Mutations in a nanobody designed against high-potential iron-sulfur protein isozyme 2

The target was high-potential iron-sulfur protein isozyme 2 from Ectothiorhodospiraceae.

Target sequence: MERLSEDDPAAQALEYRHDASSVQHPAYEEGQTCLNCLLYTDASAQDWGPCSVFPGKLVSANGWCTAWVAR

Starting nanobody sequence: DVQLVESGGGLVQPGGSLRLSCAASGFTLSDYDMGWFRQAPGKEREFIGAILRSIDITFYAVSVKGRFTISRDNSKNTLYLQMNSLRPEDTAVYYCAATRELSFQPGFIDYWGQGTLVTVSS

Here is the predicted structure of the unmutated complex.
């Protein structure tokens, strides 16, 4: 399964980044990552895993996007 | 004034289906990202899914994925939740929510509906 590019149109719409530490969005809070996001569908995938927001793609477990909601 | 009004809740048997509506007034639904939440008795409000304004992306919490479908009809300014294969644990008050802040975290929701009760019981 292909990894999501930060340049993918869906990734840009959701302001997705591979590294949450680089995020400057007002809704971002330190500690929020894909790994602890409700929408990250495989909590055991510590590097790259599936996400409901980006079907058919893997997202970085250390990433973040504006759709982030707590698990 | 701005208002979100949910309807379509009721009593349904396990395995059944319901369709909820969320009618928006006072604003244009297509200018917002729209979501559904639910709150079971004694539990915190839970995000269940959303539909984005710009690119029509939908996404769902794992607990409802494959069973629930979110859609909207911009000409009727109305959001829908189709719920299939309902289970007793789906019993909750269902809320629609609107945000322009590109976030479904509670502090970023601009408007909440008043809720509609769905009871799944034999």

Every structure described here, and every gain, loss or lack of change in binding, was computed rather than measured.

The first mutant carried I57N in the nanobody's CDR2 (numbering is sequential along each chain), where isoleucine rested against A10 in a target helix. Predicted affinity stayed about the same, and the starting design remained the current lead. The asparagine only grazed target V53, so the small hydrophobic contact it gave up had probably contributed little.

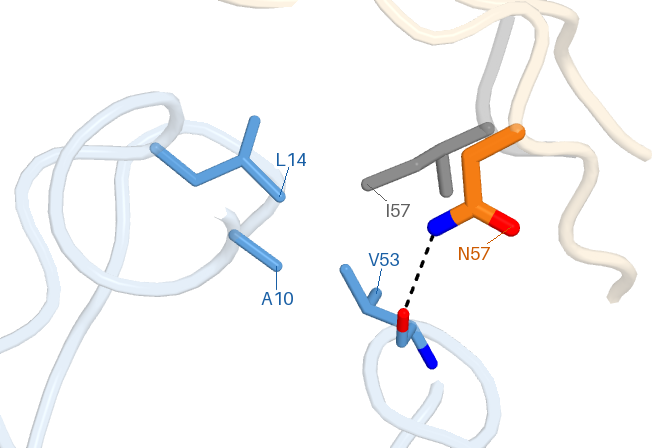
I57N near target A10, L14 and V53, with the old side chain in gray, the new one in orange and target residues in blue. Only one of the repeated predictions is pictured each time, with dashes for its possible hydrogen bonds; only those that persist from model to model count as bonds in the text.

E101L replaced a CDR3 glutamate that only brushed H25 in a target loop. This mutant was predicted to bind better and became the current lead. L101 formed a backbone hydrogen bond to H25. A leucine side chain cannot hydrogen bond, so its effect may have been indirect, with the exchange of a charged group for a hydrophobic one helping CDR3 settle against the target.

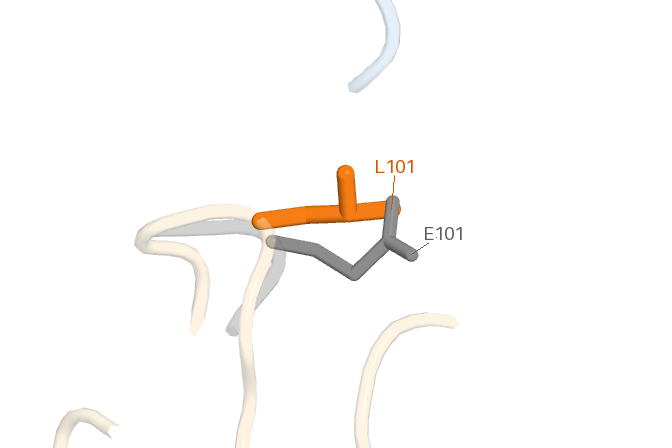
E101L, with no target residue close enough to be drawn.

In CDR2, F59M exchanged a phenylalanine that lay against target L39, V53 and A67. Computed binding went down, and F59 was retained. Methionine reached the same residues, so the contacts alone did not explain the loss. A flat, rigid ring may have fitted this hydrophobic patch more closely than a flexible chain.

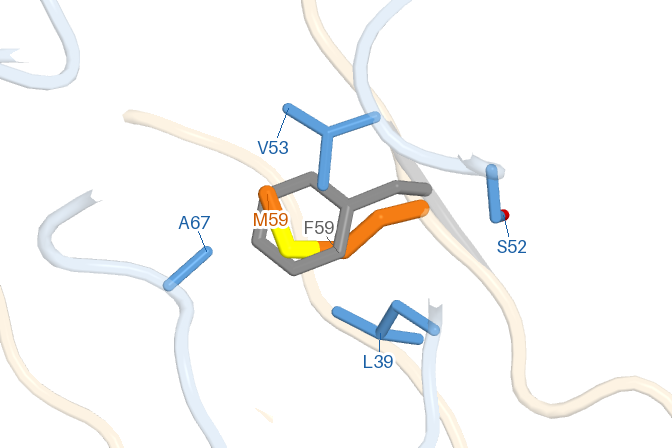
F59M with target L39, S52, V53 and A67.

The next mutant combined I55L in CDR2 with L102H, G107K and F108Y in CDR3. I55 had skimmed target A13, and L102 had leaned on target T66 while making a backbone hydrogen bond to it. G107 had no lasting contact, and F108 lay against target P26 and A27. Predicted affinity increased, and all four mutations entered the current lead.

L55 and H102 kept their predecessors' contacts. K107 formed a salt bridge with target E29, while Y108 stayed against A27 and hydrogen bonded to E29 and the backbone of P26. Giving the acidic E29 a positive partner and a hydroxyl donor was a plausible source of the gain, although no single mutation could be credited.

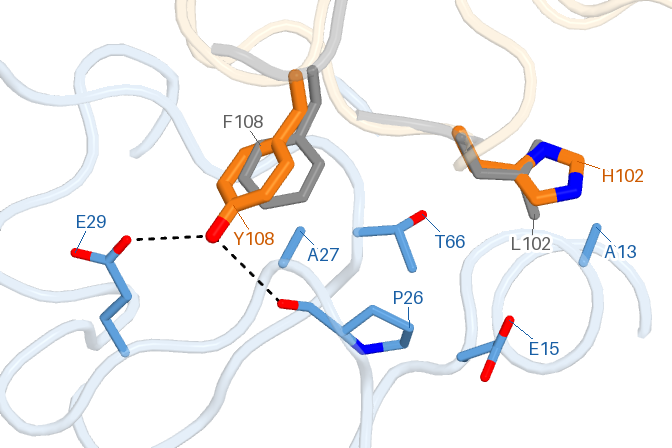
L102H and F108Y with target A13, E15, P26, A27, E29 and T66.

Y108G removed the tyrosine side chain that engaged target P26, A27 and E29. The mutation was predicted to be harmful and was dropped. Glycine made no persistent contact. The neighboring K107 now rested on A27 and hydrogen bonded to its backbone, but this apparently did not make up for the lost side chain. Glycine may also have loosened the loop.

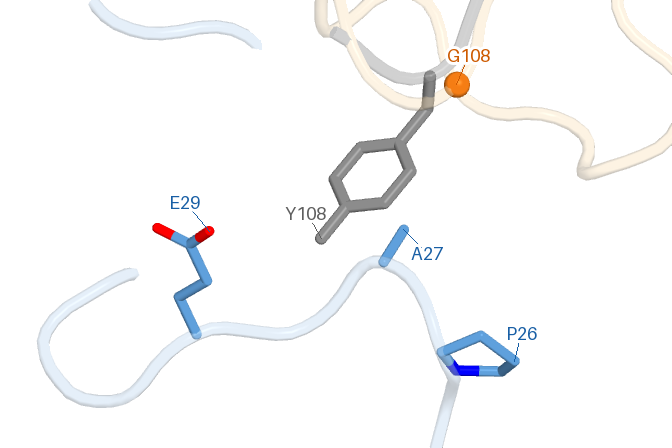
Y108G with target P26, A27 and E29.

D56G changed a CDR2 aspartate that had no regular partner on the target. It was predicted to be harmless but brought no advantage, so the current lead kept D56. The glycine also stayed clear of the target, suggesting that this side chain mattered little to recognition.

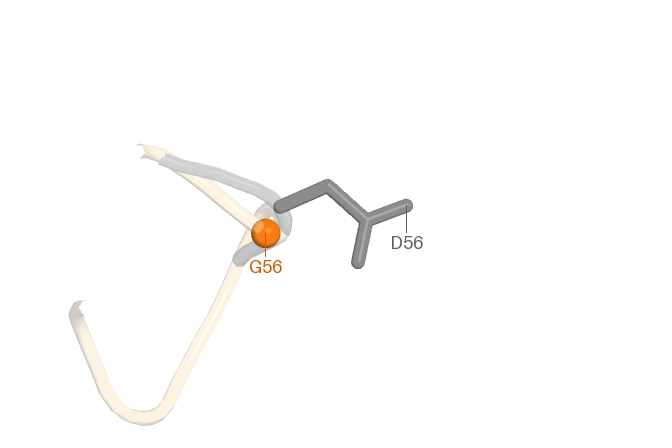
D56G, with no target residue near enough to be shown.

L52T and I57M in CDR2 were then combined with Y108V in CDR3. L52 had rested on target L14 and I57 on target A10, while Y108 had touched target A27 and hydrogen bonded to P26 and E29. Computed binding went up, and this mutant became the current lead.

M57 stretched across target A10, L14 and F54, while T52 only grazed L14. V108 kept the A27 contact without the hydrogen bonds, and the nanobody's framework residue V62 lost contact with target T41. The long, unbranched methionine may have covered the hydrophobic surface more fully, perhaps using room left by the smaller threonine, but neither mutation was tested alone.

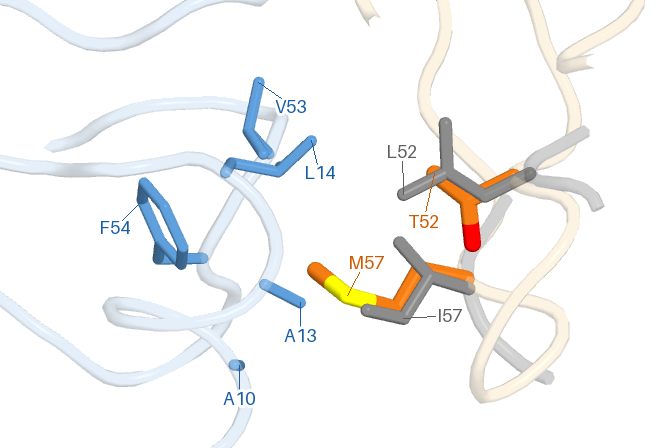
I57M and L52T with target A10, A13, L14, V53 and F54.

Another mutant carried L55I, F59Y, F104L and K107V. In CDR2, L55 had lightly touched target P9, A10 and A13, and F59 had covered target L39, V53 and A67. In CDR3, F104 had skimmed target T66 and V69, and K107 had held the salt bridge to E29. The mutant was predicted to bind far worse and was discarded.

I55 settled on A13, Y59 added target L14, L104 brushed T66, and nanobody S103 gained packing and a hydrogen bond with T66. However, V107 made no sustained contact, M57 lost target F54, and framework F47 lost target L38. The broken salt bridge and a polar hydroxyl on the hydrophobic patch were both possible causes.

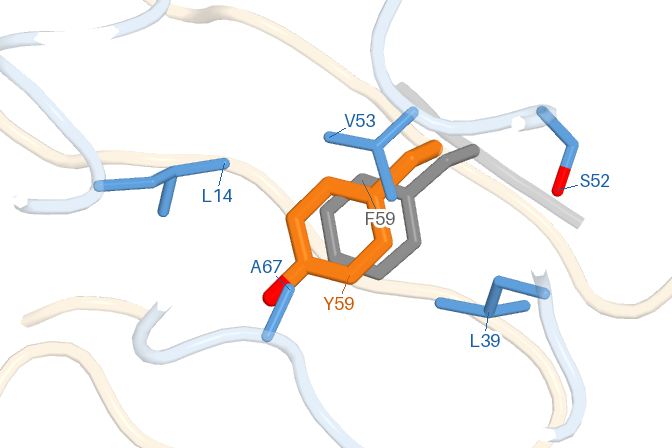
F59Y with target L14, L39, S52, V53 and A67.

L101Q, H102L and S103Q altered a continuous stretch of CDR3. L101 and H102 had made backbone hydrogen bonds to target H25 and T66, respectively, and S103 had just reached target A27 and T66. Predicted affinity decreased sharply, leaving the current lead in place. L102 preserved the T66 interactions and Q103 lay against A27 and T66, but Q101 lost hold of the target and V108 left A27. A polar residue at 101 may have unsettled the loop, as glutamate seemed to, though the other mutations could also have contributed.

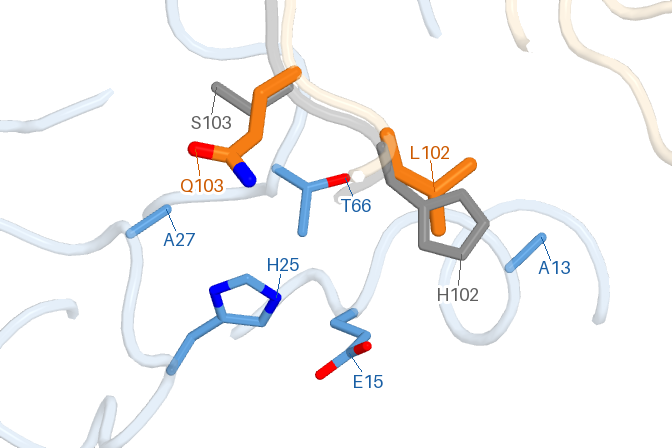
H102L and S103Q with target A13, E15, H25, A27 and T66.

T52I came next, together with S103R, Q105R and K107S. T52 and S103 had made only glancing contacts, and K107 had paired with target E29. Q105, in CDR3, had rested on target W68 and hydrogen bonded to target Q32 and the backbone of A27. Computed binding went down steeply, and none of the mutations was kept. The nanobody could not be placed reliably on the target, so no new contacts could be assigned. Disturbing the glutamine's bonds and the salt bridge together may have been too costly.

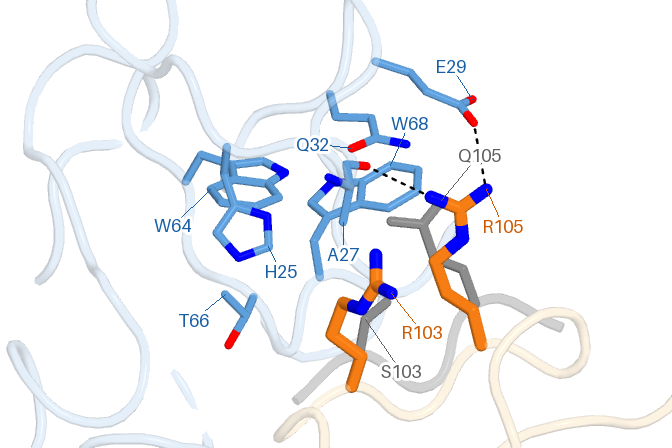
Q105R and S103R with target H25, A27, E29, Q32, W64, T66 and W68.

V108Y restored tyrosine where valine touched target A27. Predicted affinity was essentially unchanged, and V108 stayed. The tyrosine also lay on A27 and added a hydrogen bond to target E29, apparently of little net value. Read alongside the glycine result, this suggested that position 108 mainly needed a side chain against A27. It also pointed to the CDR2 pair as the source of the gain that had accompanied Y108V.

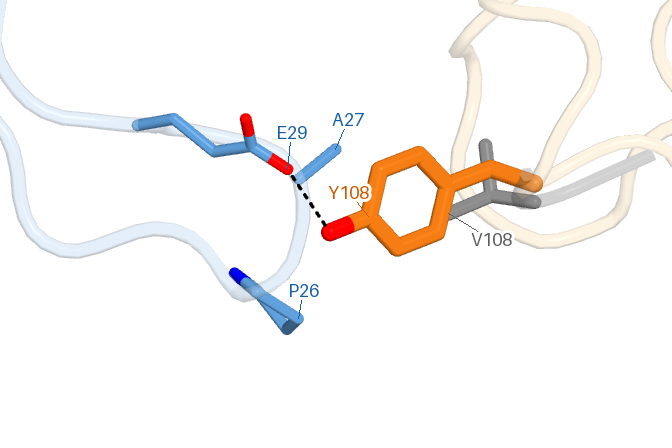
V108Y with target P26, A27 and E29.

T52H, L55F, H102F and Q105W placed aromatic side chains in CDR2 and CDR3. T52 and L55 had skimmed the target's helical residues, H102 had engaged target T66, and Q105 had contacted target A27, Q32 and W68. The combination was predicted to be very harmful and was set aside. No dependable binding arrangement emerged to explain why. Crowding by larger rings and loss of the glutamine amide were both plausible.

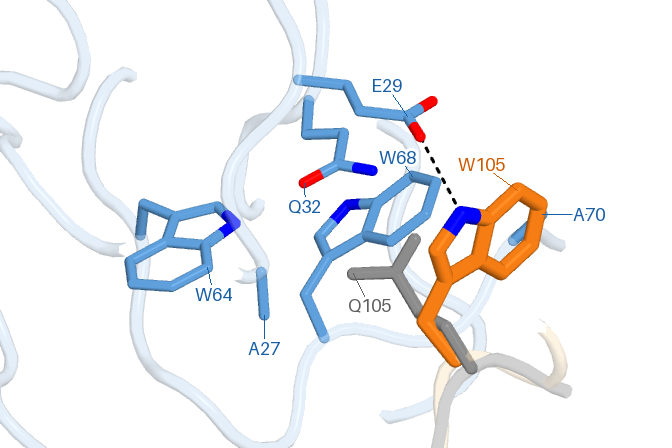
Q105W with target A27, E29, Q32, W64, W68 and A70.

L101T changed only the leucine that made a backbone hydrogen bond to target H25. The mutant was predicted to bind worse, so leucine remained. T101 kept that bond, and framework V62 regained target T41, leaving the decrease unexplained by contacts. Leucine's size or hydrophobicity may have supported the shape of CDR3 in a way that the small, polar threonine could not.

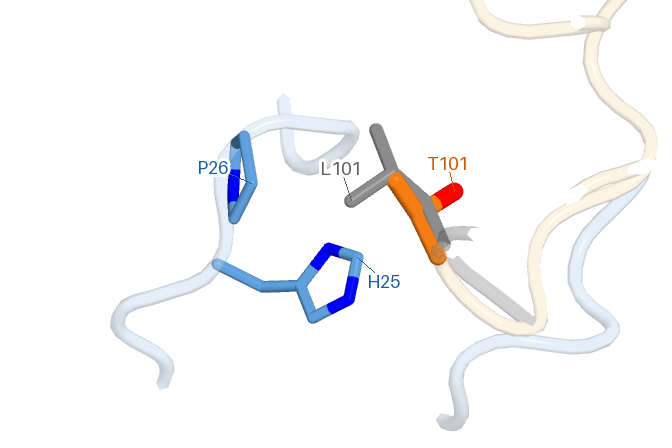
L101T with target H25 and P26.

M57I, L101F and Q105R were introduced together. M57 had spanned target A10, L14 and F54, L101 had bonded to target H25, and Q105 had engaged target A27, Q32 and W68. Predicted affinity decreased greatly, and the current lead was retained.

I57 touched A10 and target V53 but missed L14 and F54, although T52 now rested on L14. F101 kept the backbone bond. R105 held on to A27 and W68 and formed a salt bridge with target E29, but lost Q32. Framework F47 also lost target L38 and L39. The new charge pair apparently could not offset these losses, which could not be traced to one mutation.

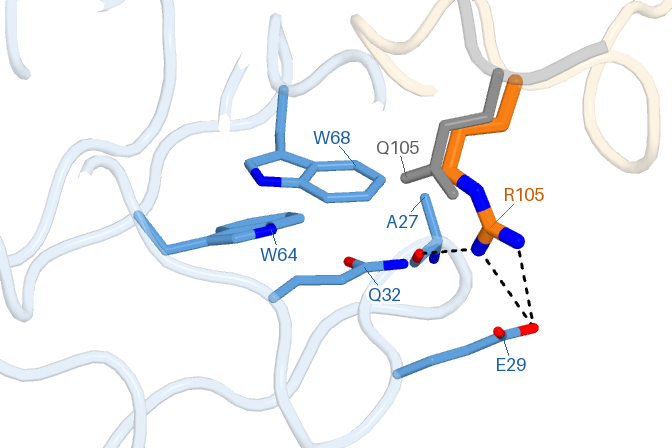
Q105R with target A27, E29, Q32, W64 and W68.

H102D put an aspartate where histidine lay against target T66 and made a backbone hydrogen bond to it. Computed binding went down, and histidine was kept. D102 preserved both interactions but brought its negative charge close to target E15. Repulsion was the likely cost, since leucine and histidine had made the same T66 contacts without that conflict.

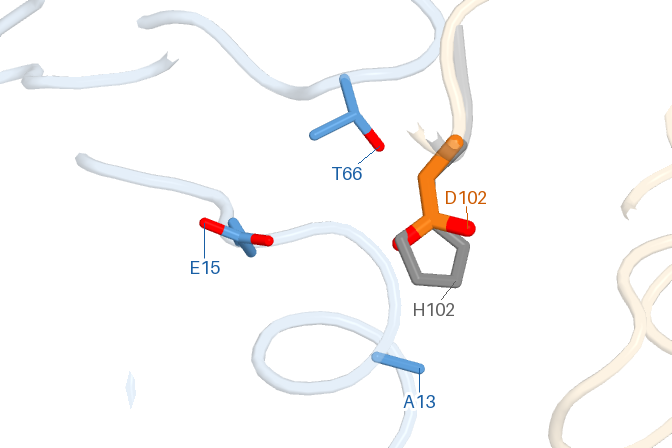
H102D with target A13, E15 and T66.

F59I substituted isoleucine for the CDR2 ring that covered target L39, V53 and A67. This mutant was predicted to bind much worse and was not adopted. I59 reached L39 and V53 but no longer A67. As with methionine, hydrophobicity alone seemed insufficient, and the shorter, branched side chain probably covered the patch less well still.

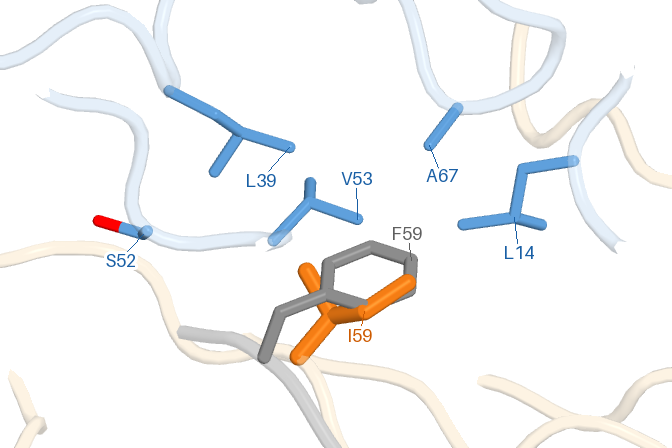
F59I with target L14, L39, S52, V53 and A67.

The best design overall carried L52T, I55L, I57M, E101L, L102H, G107K and F108V. It was predicted to bind far better than the starting nanobody, and its interface was modelled with confidence.

Final nanobody sequence: DVQLVESGGGLVQPGGSLRLSCAASGFTLSDYDMGWFRQAPGKEREFIGAITRSLDMTFYAVSVKGRFTISRDNSKNTLYLQMNSLRPEDTAVYYCAATRLHSFQPKVIDYWGQGTLVTVSS

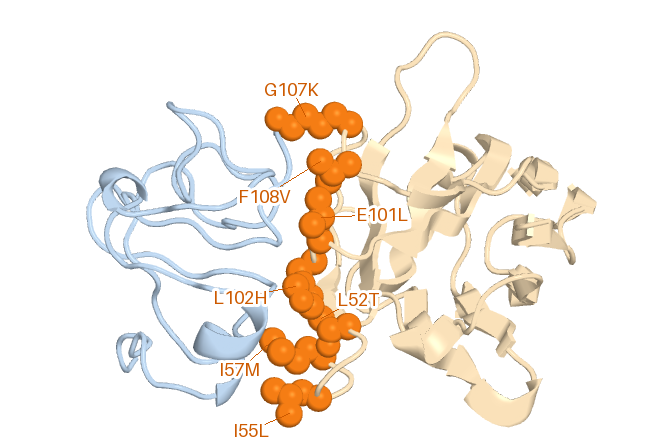
The final complex, with the target in pale blue, the nanobody in pale orange and side chains that differ from the start as orange spheres.

The predictions favored well-fitted hydrophobic side chains on the target's nonpolar surface. These were phenylalanine at nanobody position 59, over target L39, V53 and A67, and methionine at 57, accompanied by threonine at 52, over target A10, L14 and F54. The framework, never mutated, supplied F47 against target L38, L39 and V69 and a backbone hydrogen bond from Y60 to target S52.

In CDR3, they favored leucine at 101 and a nonacidic residue such as histidine at 102, making backbone hydrogen bonds to target H25 and T66, and either valine or tyrosine at 108 against target A27. Glutamine at 105, engaging target A27, Q32 and W68, and lysine at 107, paired with target E29, also appeared worth keeping, though that evidence came only from combined mutations. The clearest changes to avoid, according to the predictions, were methionine or isoleucine in place of the ring at 59, threonine at 101, glycine at 108, and a negative charge at 102 beside target E15.